# Minibinder designs against phosphoserine phosphatase

The target is phosphoserine phosphatase from unclassified Theionarchaea.

Target sequence: MYVECTMKVVVFDMDGTLITESSWELLHCFFQANPEKVRKNRQQYFSKAIDYETWMENDISLWNSPALDDVRKGLSHFTLEPYADFVVDHLKTHGVIPCIVSSGIDILAGMVGGKLGIDEPFIFANKFTVVDGTLKGICRVEPYKKDAIVRQLSQQLSVPLNEFAAVGDAAPDVSLFRAVGLKLAYNPKDNLIVEAADSVLQDLRELLEFCG

Starting binder sequence: STEEMKEALKAFMEVLKKEIAEGRLSDENRKEGEEFIRLFEEEFDKMSDEEKEKFLRDFIEFMGDLGLLDKVPVY

Backbone model:
């Protein structure tokens, strides 16, 4: 074990780490988005033909003028990962600040954070809002740039980056790991996150061996 | 940035390497995939920004044509 410091902040990815689902996949399913168009939008983003905010807008357009209440409904049936609530409660009672940093949707992150007891100032996700009656996405967290949020938190809290831990499940979460002192892969989905991690967790409770 | 581009490319290369190892590509697609892997591992760092962007476009189009973009984690 390489960690010698008590961690003061734990940053969690949401999709695949605190919940079993993905916010974007839940909504594509709920609104019955055309899967070929979903794939084309993804290809345009990764080929750099469009930026992330444009990718979000193009995906929203596949939902045929969605109302915000329908988005809430489509996001309301998520499943917490086992022991997520126990772990977050334990962190809080031991003076450790839990945070969410997610390239998912703020409405879902707010529901998840509310259920887990994570305070609103420590929840970071992409914002859905209504402008002139139209649902719009505002990019706040890009999937491969999550480290920028952690650096912002470090400054705001006056906590050095080496006293942060990050928990993630997949390659985009390597960006979280770049910013923190303790790097924890939970139920990893690819070899890249395993190679970048300090430890692999099969159960979220194992996090408490390092924090608290 | 260049570092962010490389990390995304690594995720895609992992998927491609797995498909090759498990024998799920035609000989033509396997050879083309192996050349993309070689270029990434041996030449990418030497490429100009314009060359890196062209490499990325060509590679992503190749992965898309094979139906492999769905297998890359994006969240």
């Amino acid at each position: 074990m390489y960690v010698e410091c008590t961690m003061k902040v734990v940053v969690f990815d949401m999709d695949g780490t605190l919940i079993t689902e993905s916010s974007w996949e839940l909504l594509h399913c709920f609104f019955q988005a055309n899967p070929e168009k979903v794939r084309k939008n993804r290809q345009q983003y990764f080929s750099k033909a469009i930026d992330y905010e444009t990718w979000m807008e193009n995906d929203i357009s596949l939902w045929n003028s969605p109302a915000l209440d329908d988005v809430r409904k489509g996001l309301s049936h998520f499943t917490l990962e086992p022991y997520a609530d126990f772990v977050v409660d334990h962190l809080k009672t031991h003076g450790v600040i839990p945070c969410i940093v997610s390239s998912g949707i703020d409405i879902l992150a707010g529901m998840v954070g509310g259920k887990l007891g994570i305070d609103e100032p420590f929840i970071f996700a992409n914002k859905f809002t209504v402008v002139d009656g139209t649902l719009k996405g505002i990019c706040r967290v890009e999937p491969y740039k999550k480290d920028a949020i952690v650096r912002q938190l470090s400054q705001q809290l006056s906590v050095p980056l080496n006293e942060f831990a990050a928990v993630g499940d997949a390659a985009p979460d390597v960006s979280l790991f770049r910013a923190v002192g303790l790097k924890l892969a939970y139920n990893p989905k690819d070899n890249l996150i395993v190679e970048a991690a300090d430890s692999v967790l099969q159960d979220l409770r194992e996090l408490l061996e390092f924090c608290g | 940035s260049t570092e962010e581009m490389k990390e995304a490319l690594k995720a895609f290369m992992e998927v491609l390497k797995k498909e090759i190892a498990e024998g799920r590509l035609s000989d033509e697609n396997r050879k083309e995939g192996e050349e993309f892997i070689r270029l990434f591992e041996e030449e990418f760092d030497k490429m100009s920004d314009e060359e890196k962007e062209k490499f990325l476009r060509d590679f992503i189009e190749f992965m898309g044509d094979l139906g492999l973009l769905d297998k890359v984690p994006v969240y």

All structures and binding outcomes described here are computed predictions, not measurements.

## Helix 3 and the tail near target R39 and Q43

E61S vs. the starting binder, in predicted binding: a tie. E61, on binder helix 3, only grazes target Q43, and serine does the same. The long, charged side chain appears to contribute little, which would explain why a short, neutral one can stand in for it. The starting binder remains the working design, the best so far and the one on which the next mutation is made.

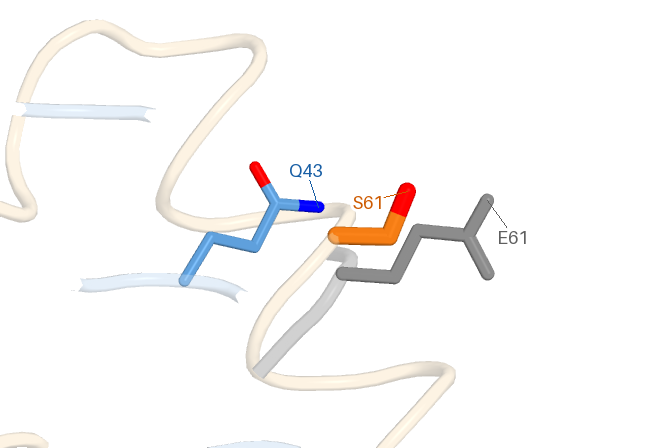
E61S beside target Q43, with the old side chain in gray, the new one in orange and target residues in blue. These views use one predicted model apiece and draw its polar contacts as dashes; the discussion ignores those that don't recur across predictions.

D70E may render the binder about as potent as the working design in predicted binding. D70 sits in the binder's tail, the loop after helix 3, and rests against target R39. Glutamate, longer by one methylene, keeps that contact and adds a salt bridge to the arginine. The charge pair brings no evident benefit, perhaps because it must compete with water and restrain flexible side chains. D70 stays.

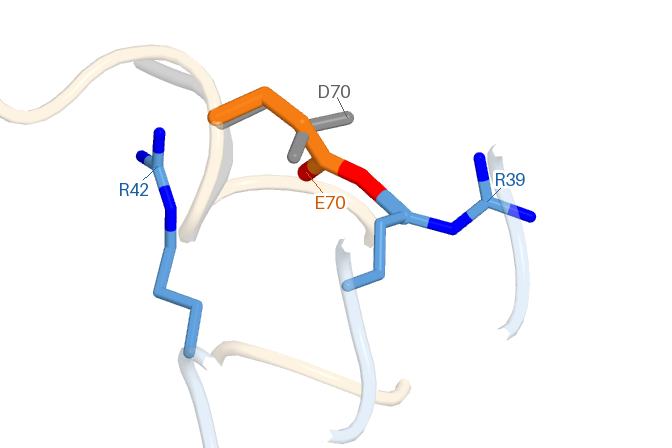
D70E with target residues R39 and R42.

## Helix 1 and the tail around target R42 and F46

The paired mutation F12M/L69V in the binder leaves predicted binding essentially as is. On binder helix 1, methionine takes over the contact that F12 makes with target F46. In the tail, L69 lies against target Q43 and hydrogen bonds through its backbone to target R42; valine touches both but lacks the hydrogen bond. Elsewhere, binder V72 gains contact with target F46, while binder P73 leaves target A170. These gains and losses may cancel, though the effect of each mutation alone is unknown. Neither is kept.

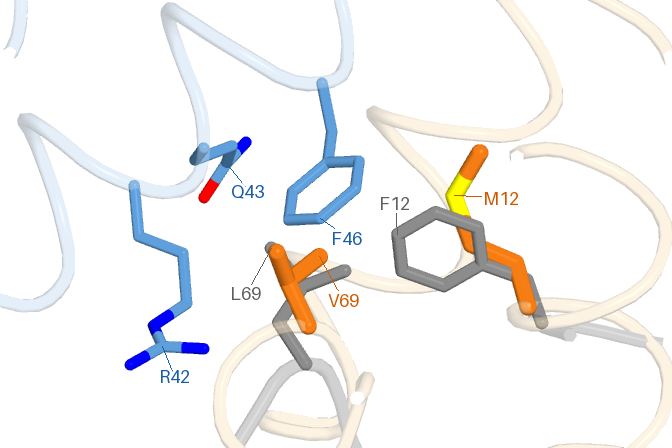
F12M and L69V with target residues R42, Q43 and F46.

With F12H, the binder is expected to bind more tightly. Histidine sits against target F46 just as phenylalanine does, so the contacts do not explain the gain. One possibility is that a smaller, more polar ring suits a partly exposed position while still offering a flat face to its aromatic partner. F12H joins the working design.

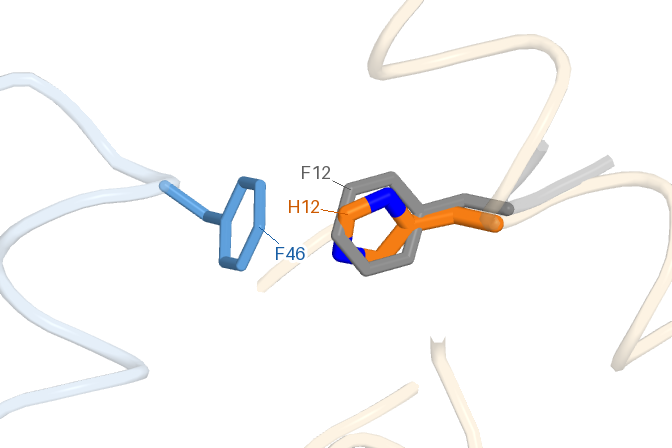
F12H next to target F46.

Swapping in E61R/V74N is predicted to leave a far weaker binder, one that cannot be placed reliably on the target. In the working design, binder E61 merely brushes target Q43, whereas V74 in the tail nestles among target R42, F46 and W55. Putting a polar amide into that largely aromatic patch is a plausible cause, since it would give up water with few partners to compensate. The charge reversal at binder position 61 may also contribute. Both mutations are dropped.

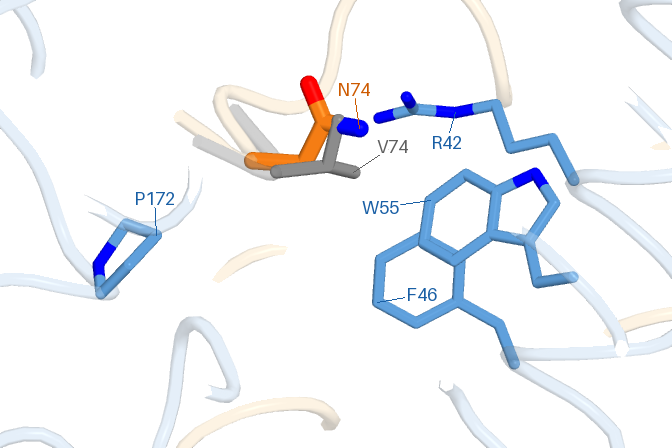
V74N with target residues R42, F46, W55 and P172.

V72D vs. the working design, in predicted binding: a large advantage to the working design. Binder V72 makes a backbone hydrogen bond to target R42, and with aspartate there the model finds no dependable bound arrangement. A backbone bond needs no particular side chain in principle, but it does need the loop to lie correctly. Replacing a branched, nonpolar residue with a charged one may alter the tail's shape or make it costlier to shield from water. V72 stays.

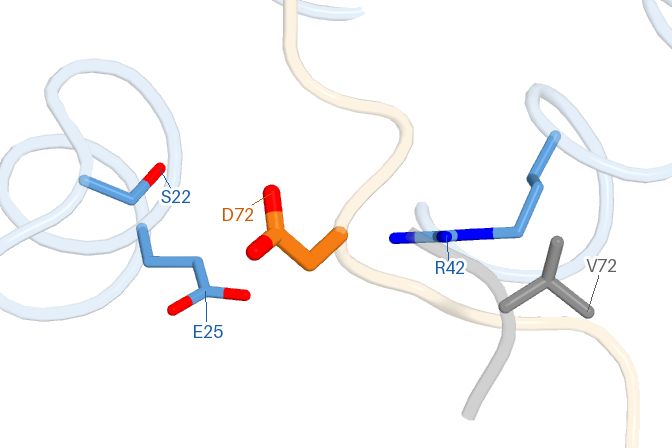
V72D laid onto the earlier design's pose, with target residues S22, E25 and R42.

E61D may leave the binder's predicted potency about level with that of the working design. The shorter aspartate turns a glancing contact with target Q43 into a hydrogen bond. With glutamate, serine and aspartate performing alike, binder position 61 looks peripheral, and a hydrogen bond there may be worth little more than one to water. E61 is retained.

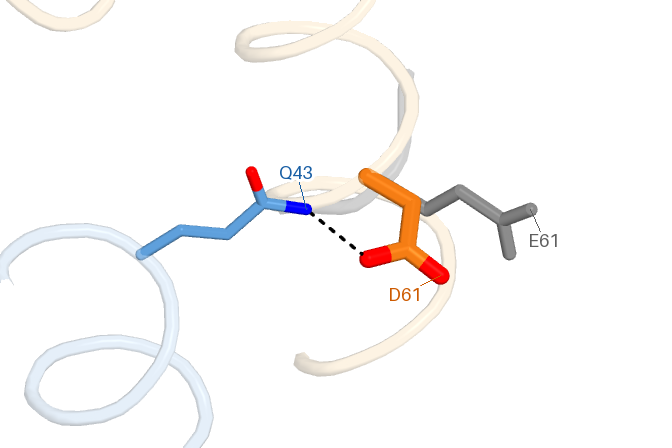
E61D beside target Q43.

The helix 1 pair E7V/A8W in the binder greatly weakens predicted binding. Beforehand, binder E7 forms a salt bridge with target R178, and binder A8 fits against target F46 and Y144. Afterwards, the complex is too uncertain for contacts to be read. Valine cannot form the salt bridge, and tryptophan probably needs much more room than the alanine site offers. Crowding is a reasonable suspicion, but this design does not separate the two effects. Neither mutation is carried forward.

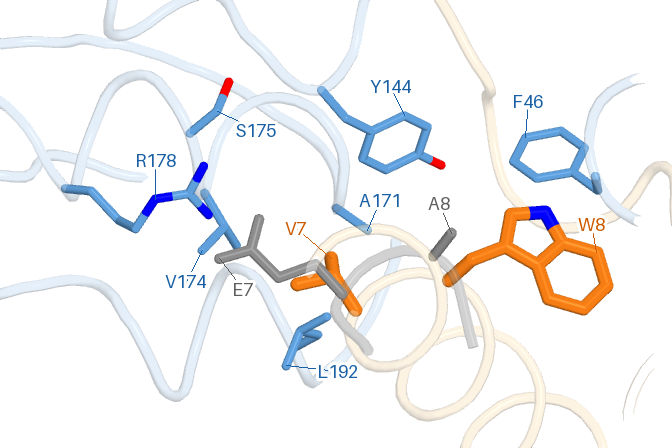
E7V and A8W with nearby target residues, including F46, Y144 and R178.

With L69F, the binder is expected to bind much less tightly. Binder L69 supplies a backbone hydrogen bond to target R42 and packing against target Q43, while the phenylalanine variant has no well-defined position on the target. Valine is tolerated here in the company of F12M, so the difficulty may be one of shape: a broad, rigid ring may not fit where a branched aliphatic side chain does. L69 stays.

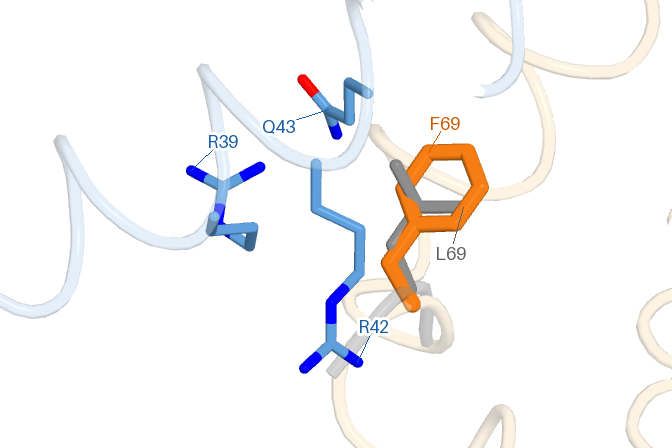
L69F with target residues R39, R42 and Q43.

## Around target Y144, V174 and L192

Swapping in E7L is predicted to make a far stronger binder. Position 7 on binder helix 1 gives up its salt bridge to target R178 and instead packs against target Y144 and V174. The likely reason is that leucine covers a nonpolar patch that glutamate serves poorly. Burying such a surface can be worth more than an exposed charge pair, so an existing salt bridge is no proof that a position needs a charge. E7L is carried forward alongside F12H.

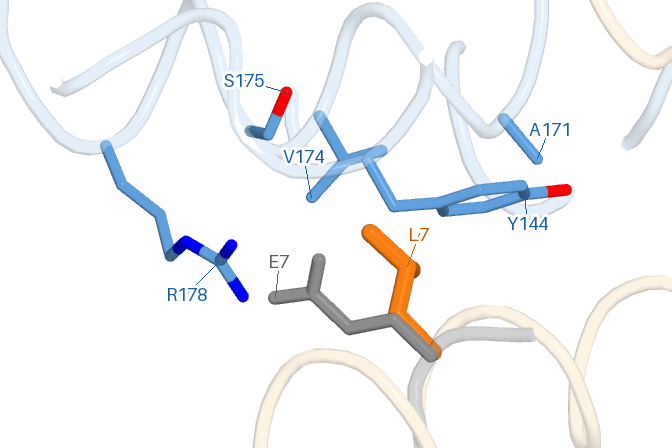
E7L with target residues Y144, A171, V174, S175 and R178.

E14R vs. the working design, in predicted binding: advantage to the working design. Farther along binder helix 1, E14 lies against target L192. Arginine exchanges that contact for a salt bridge with target E195. The new charge pair apparently does not repay the lost packing, a reminder that even a glutamate can make useful contact through its carbon chain. E14 is retained.

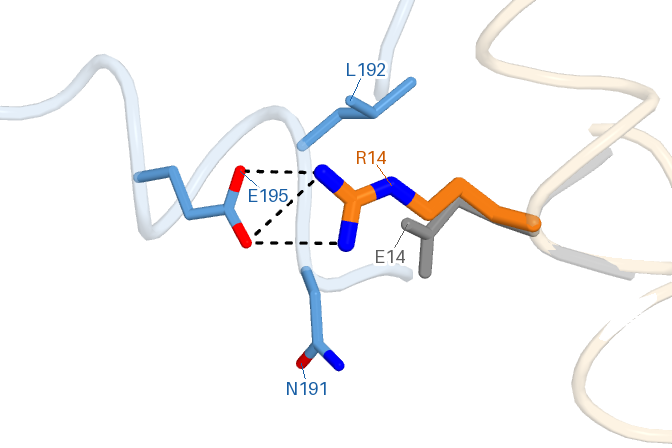
E14R with target residues N191, L192 and E195.

L56N/P73H may render the binder more potent than the working design, according to the prediction. On binder helix 3, L56 rests on target S47 and K48, whereas asparagine hydrogen bonds to the backbone of target F46. In the tail, P73 has a backbone hydrogen bond to target Y144 and touches target A170; histidine lies against target K189 instead.

Contacts along binder helix 1 change as well. L7 gains target A171, E14 comes up against target D190 despite their like charges, and E4 loses its salt bridge to target K145. The benefit could come from either mutation or from a broader adjustment of the fit, so neither earns the credit alone. Both join the working design.

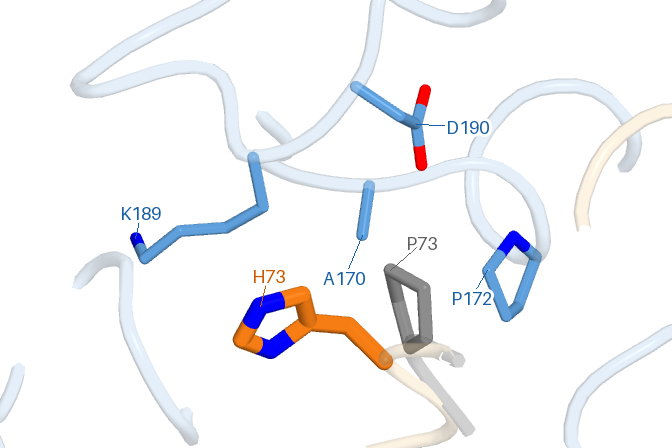
P73H with target residues A170, P172, K189 and D190.

The neighboring mutations L7V/A8G in the binder weaken predicted binding. Valine still meets target Y144 and A171 but no longer reaches target V174. Glycine loses alanine's contact with target F46 and only skims target Y144. Both mutations remove nonpolar bulk, probably leaving the interface less well filled, and both new residues are generally less favorable in a helix than those they replace. Their separate shares are unknown, and the working design keeps L7 and A8.

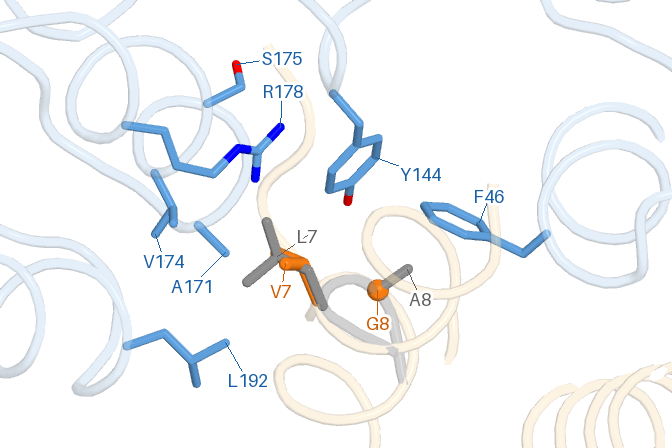
L7V and A8G with nearby target residues, including F46, Y144, A171 and V174.

## The tail and helices across the target's aromatic surface

With V74W, the binder is expected to bind about as tightly. In the working design, V74 touches target F46, W55 and P143. Tryptophan keeps these and extends to target W24, R42 and Y52, but its neighbors rearrange. Binder Y75 leaves target W24 to touch target S22 and hydrogen bond with target E25, and binder V72 loses its backbone bond to target R42. On helix 1, binder L7 loses target A171, and binder E4 approaches the like-charged target E142. The larger ring's extra reach may be offset by these disturbances. V74 stays.

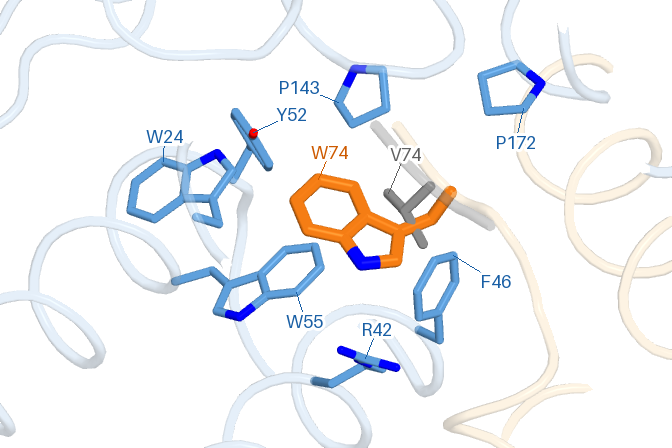
V74W among target residues W24, R42, F46, Y52, W55 and P143.

Swapping in L7F/N56E is predicted to leave a much weaker binder. Phenylalanine keeps leucine's contacts with target Y144, A171 and V174 and adds target L192. Glutamate replaces the hydrogen bond to the target F46 backbone with packing and a salt bridge at target K48. Meanwhile, binder M5 gains target F46, and binder E14 loses both its proximity to target D190 and a hydrogen bond to the backbone of target N191. The bulkier ring may displace helix 1, or the bond made by binder N56 may matter more than its replacement; the pair cannot distinguish these explanations. Neither mutation is kept.

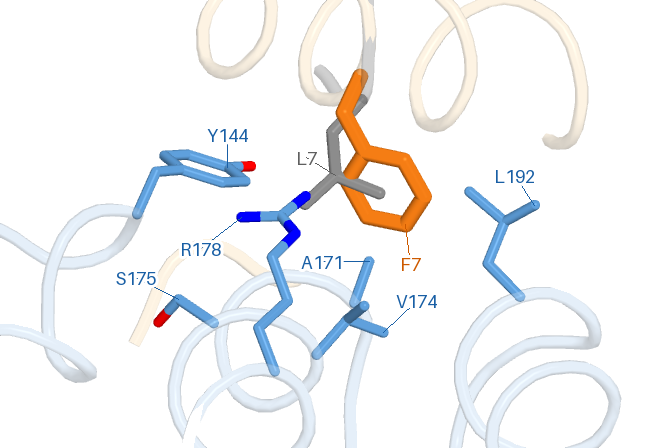
L7F with nearby target residues, including Y144, A171, V174 and L192.

L69D vs. the working design, in predicted binding: the working design comes out ahead. Aspartate preserves the backbone hydrogen bond to target R42 but loses the packing against target Q43. Binder D70 gains a salt bridge to target R39, which evidently does not make up the difference. Taken with the valine and phenylalanine designs, this suggests that binder position 69 prefers a moderately sized aliphatic side chain. L69 is retained.

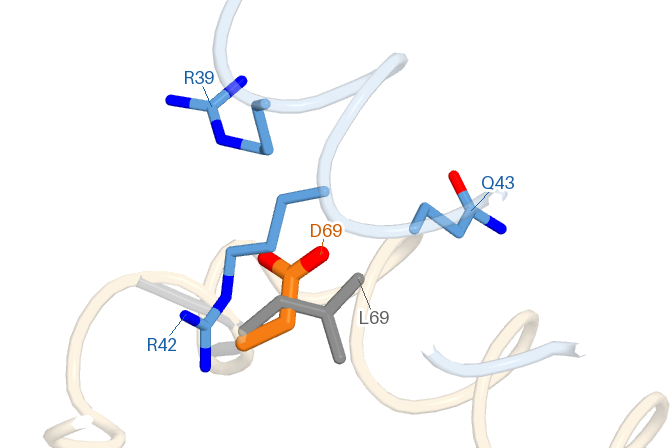
L69D with target residues R39, R42 and Q43.

Y75L may render the binder less potent than the working design in predicted binding. Y75, the binder's terminal residue, lies against target D15, W24, Y52 and W55. Leucine keeps only W24 from that group and picks up target S103. Tyrosine's broad ring probably spans this aromatic cluster in a way that the shorter leucine cannot, so being hydrophobic seems insufficient here. Y75 stays.

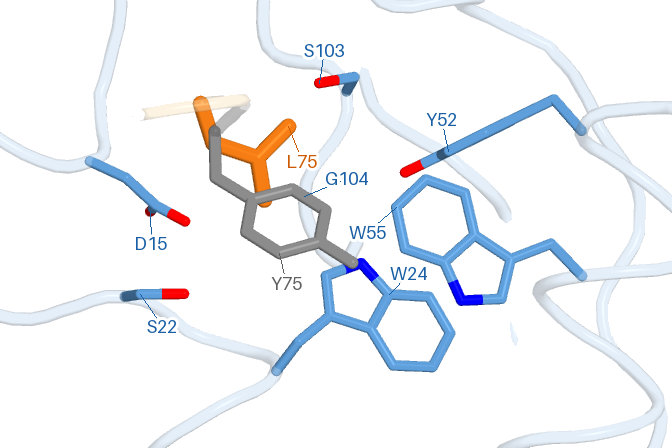
Y75L with nearby target residues, including D15, W24, Y52, W55 and S103.

## The whole interface

The best design overall is E7L/F12H/L56N/P73H. It is predicted to bind far better than the starting binder, and its modelled interface is well defined.

Final binder sequence: STEEMKLALKAHMEVLKKEIAEGRLSDENRKEGEEFIRLFEEEFDKMSDEEKEKFNRDFIEFMGDLGLLDKVHVY

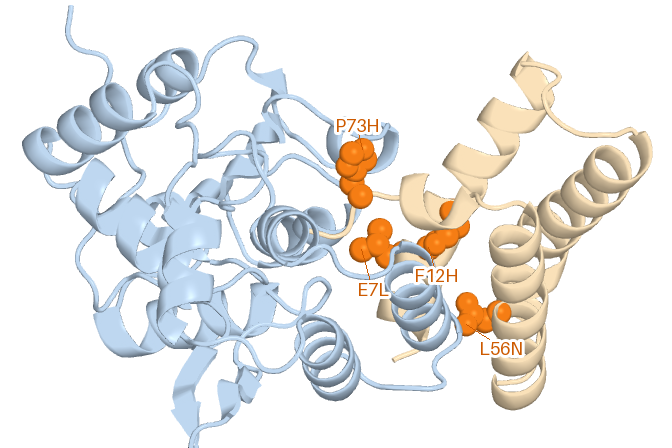
The whole final complex, with the target in pale blue, the binder in pale orange and the side chains that differ from the start as orange spheres.

On binder helix 1, the predictions favor leucine at position 7, covering target Y144, A171 and V174; this is the largest gain traceable to a single mutation. Alanine at binder position 8 fits against target F46 and Y144, although its alternatives appear only alongside changes at position 7. Histidine is preferred to phenylalanine at binder position 12, beside target F46, and glutamate to arginine at position 14, beside target N191 and L192.

On helix 3 and the tail, the predictions favor binder N56 and H73 as a pair, meeting the target's F46 backbone and K189 respectively. They also favor aliphatic residues at binder positions 69 and 72, whose backbones hydrogen bond to target R42. A nonpolar residue at binder position 74, where valine is enough, and tyrosine at 75 engage the aromatic cluster around target W55. Binder positions 61 and 70 tolerate modest polar substitutions without benefit.

The predictions argue against aspartate at binder position 69 or 72, phenylalanine at 69 and leucine at 75. Paired mutations also counsel caution with resizing binder L7 and A8, replacing N56 with glutamate or making position 74 polar. Overall, the modelled target rewards well-fitted packing on its nonpolar and aromatic patches more than added salt bridges or sheer side-chain bulk.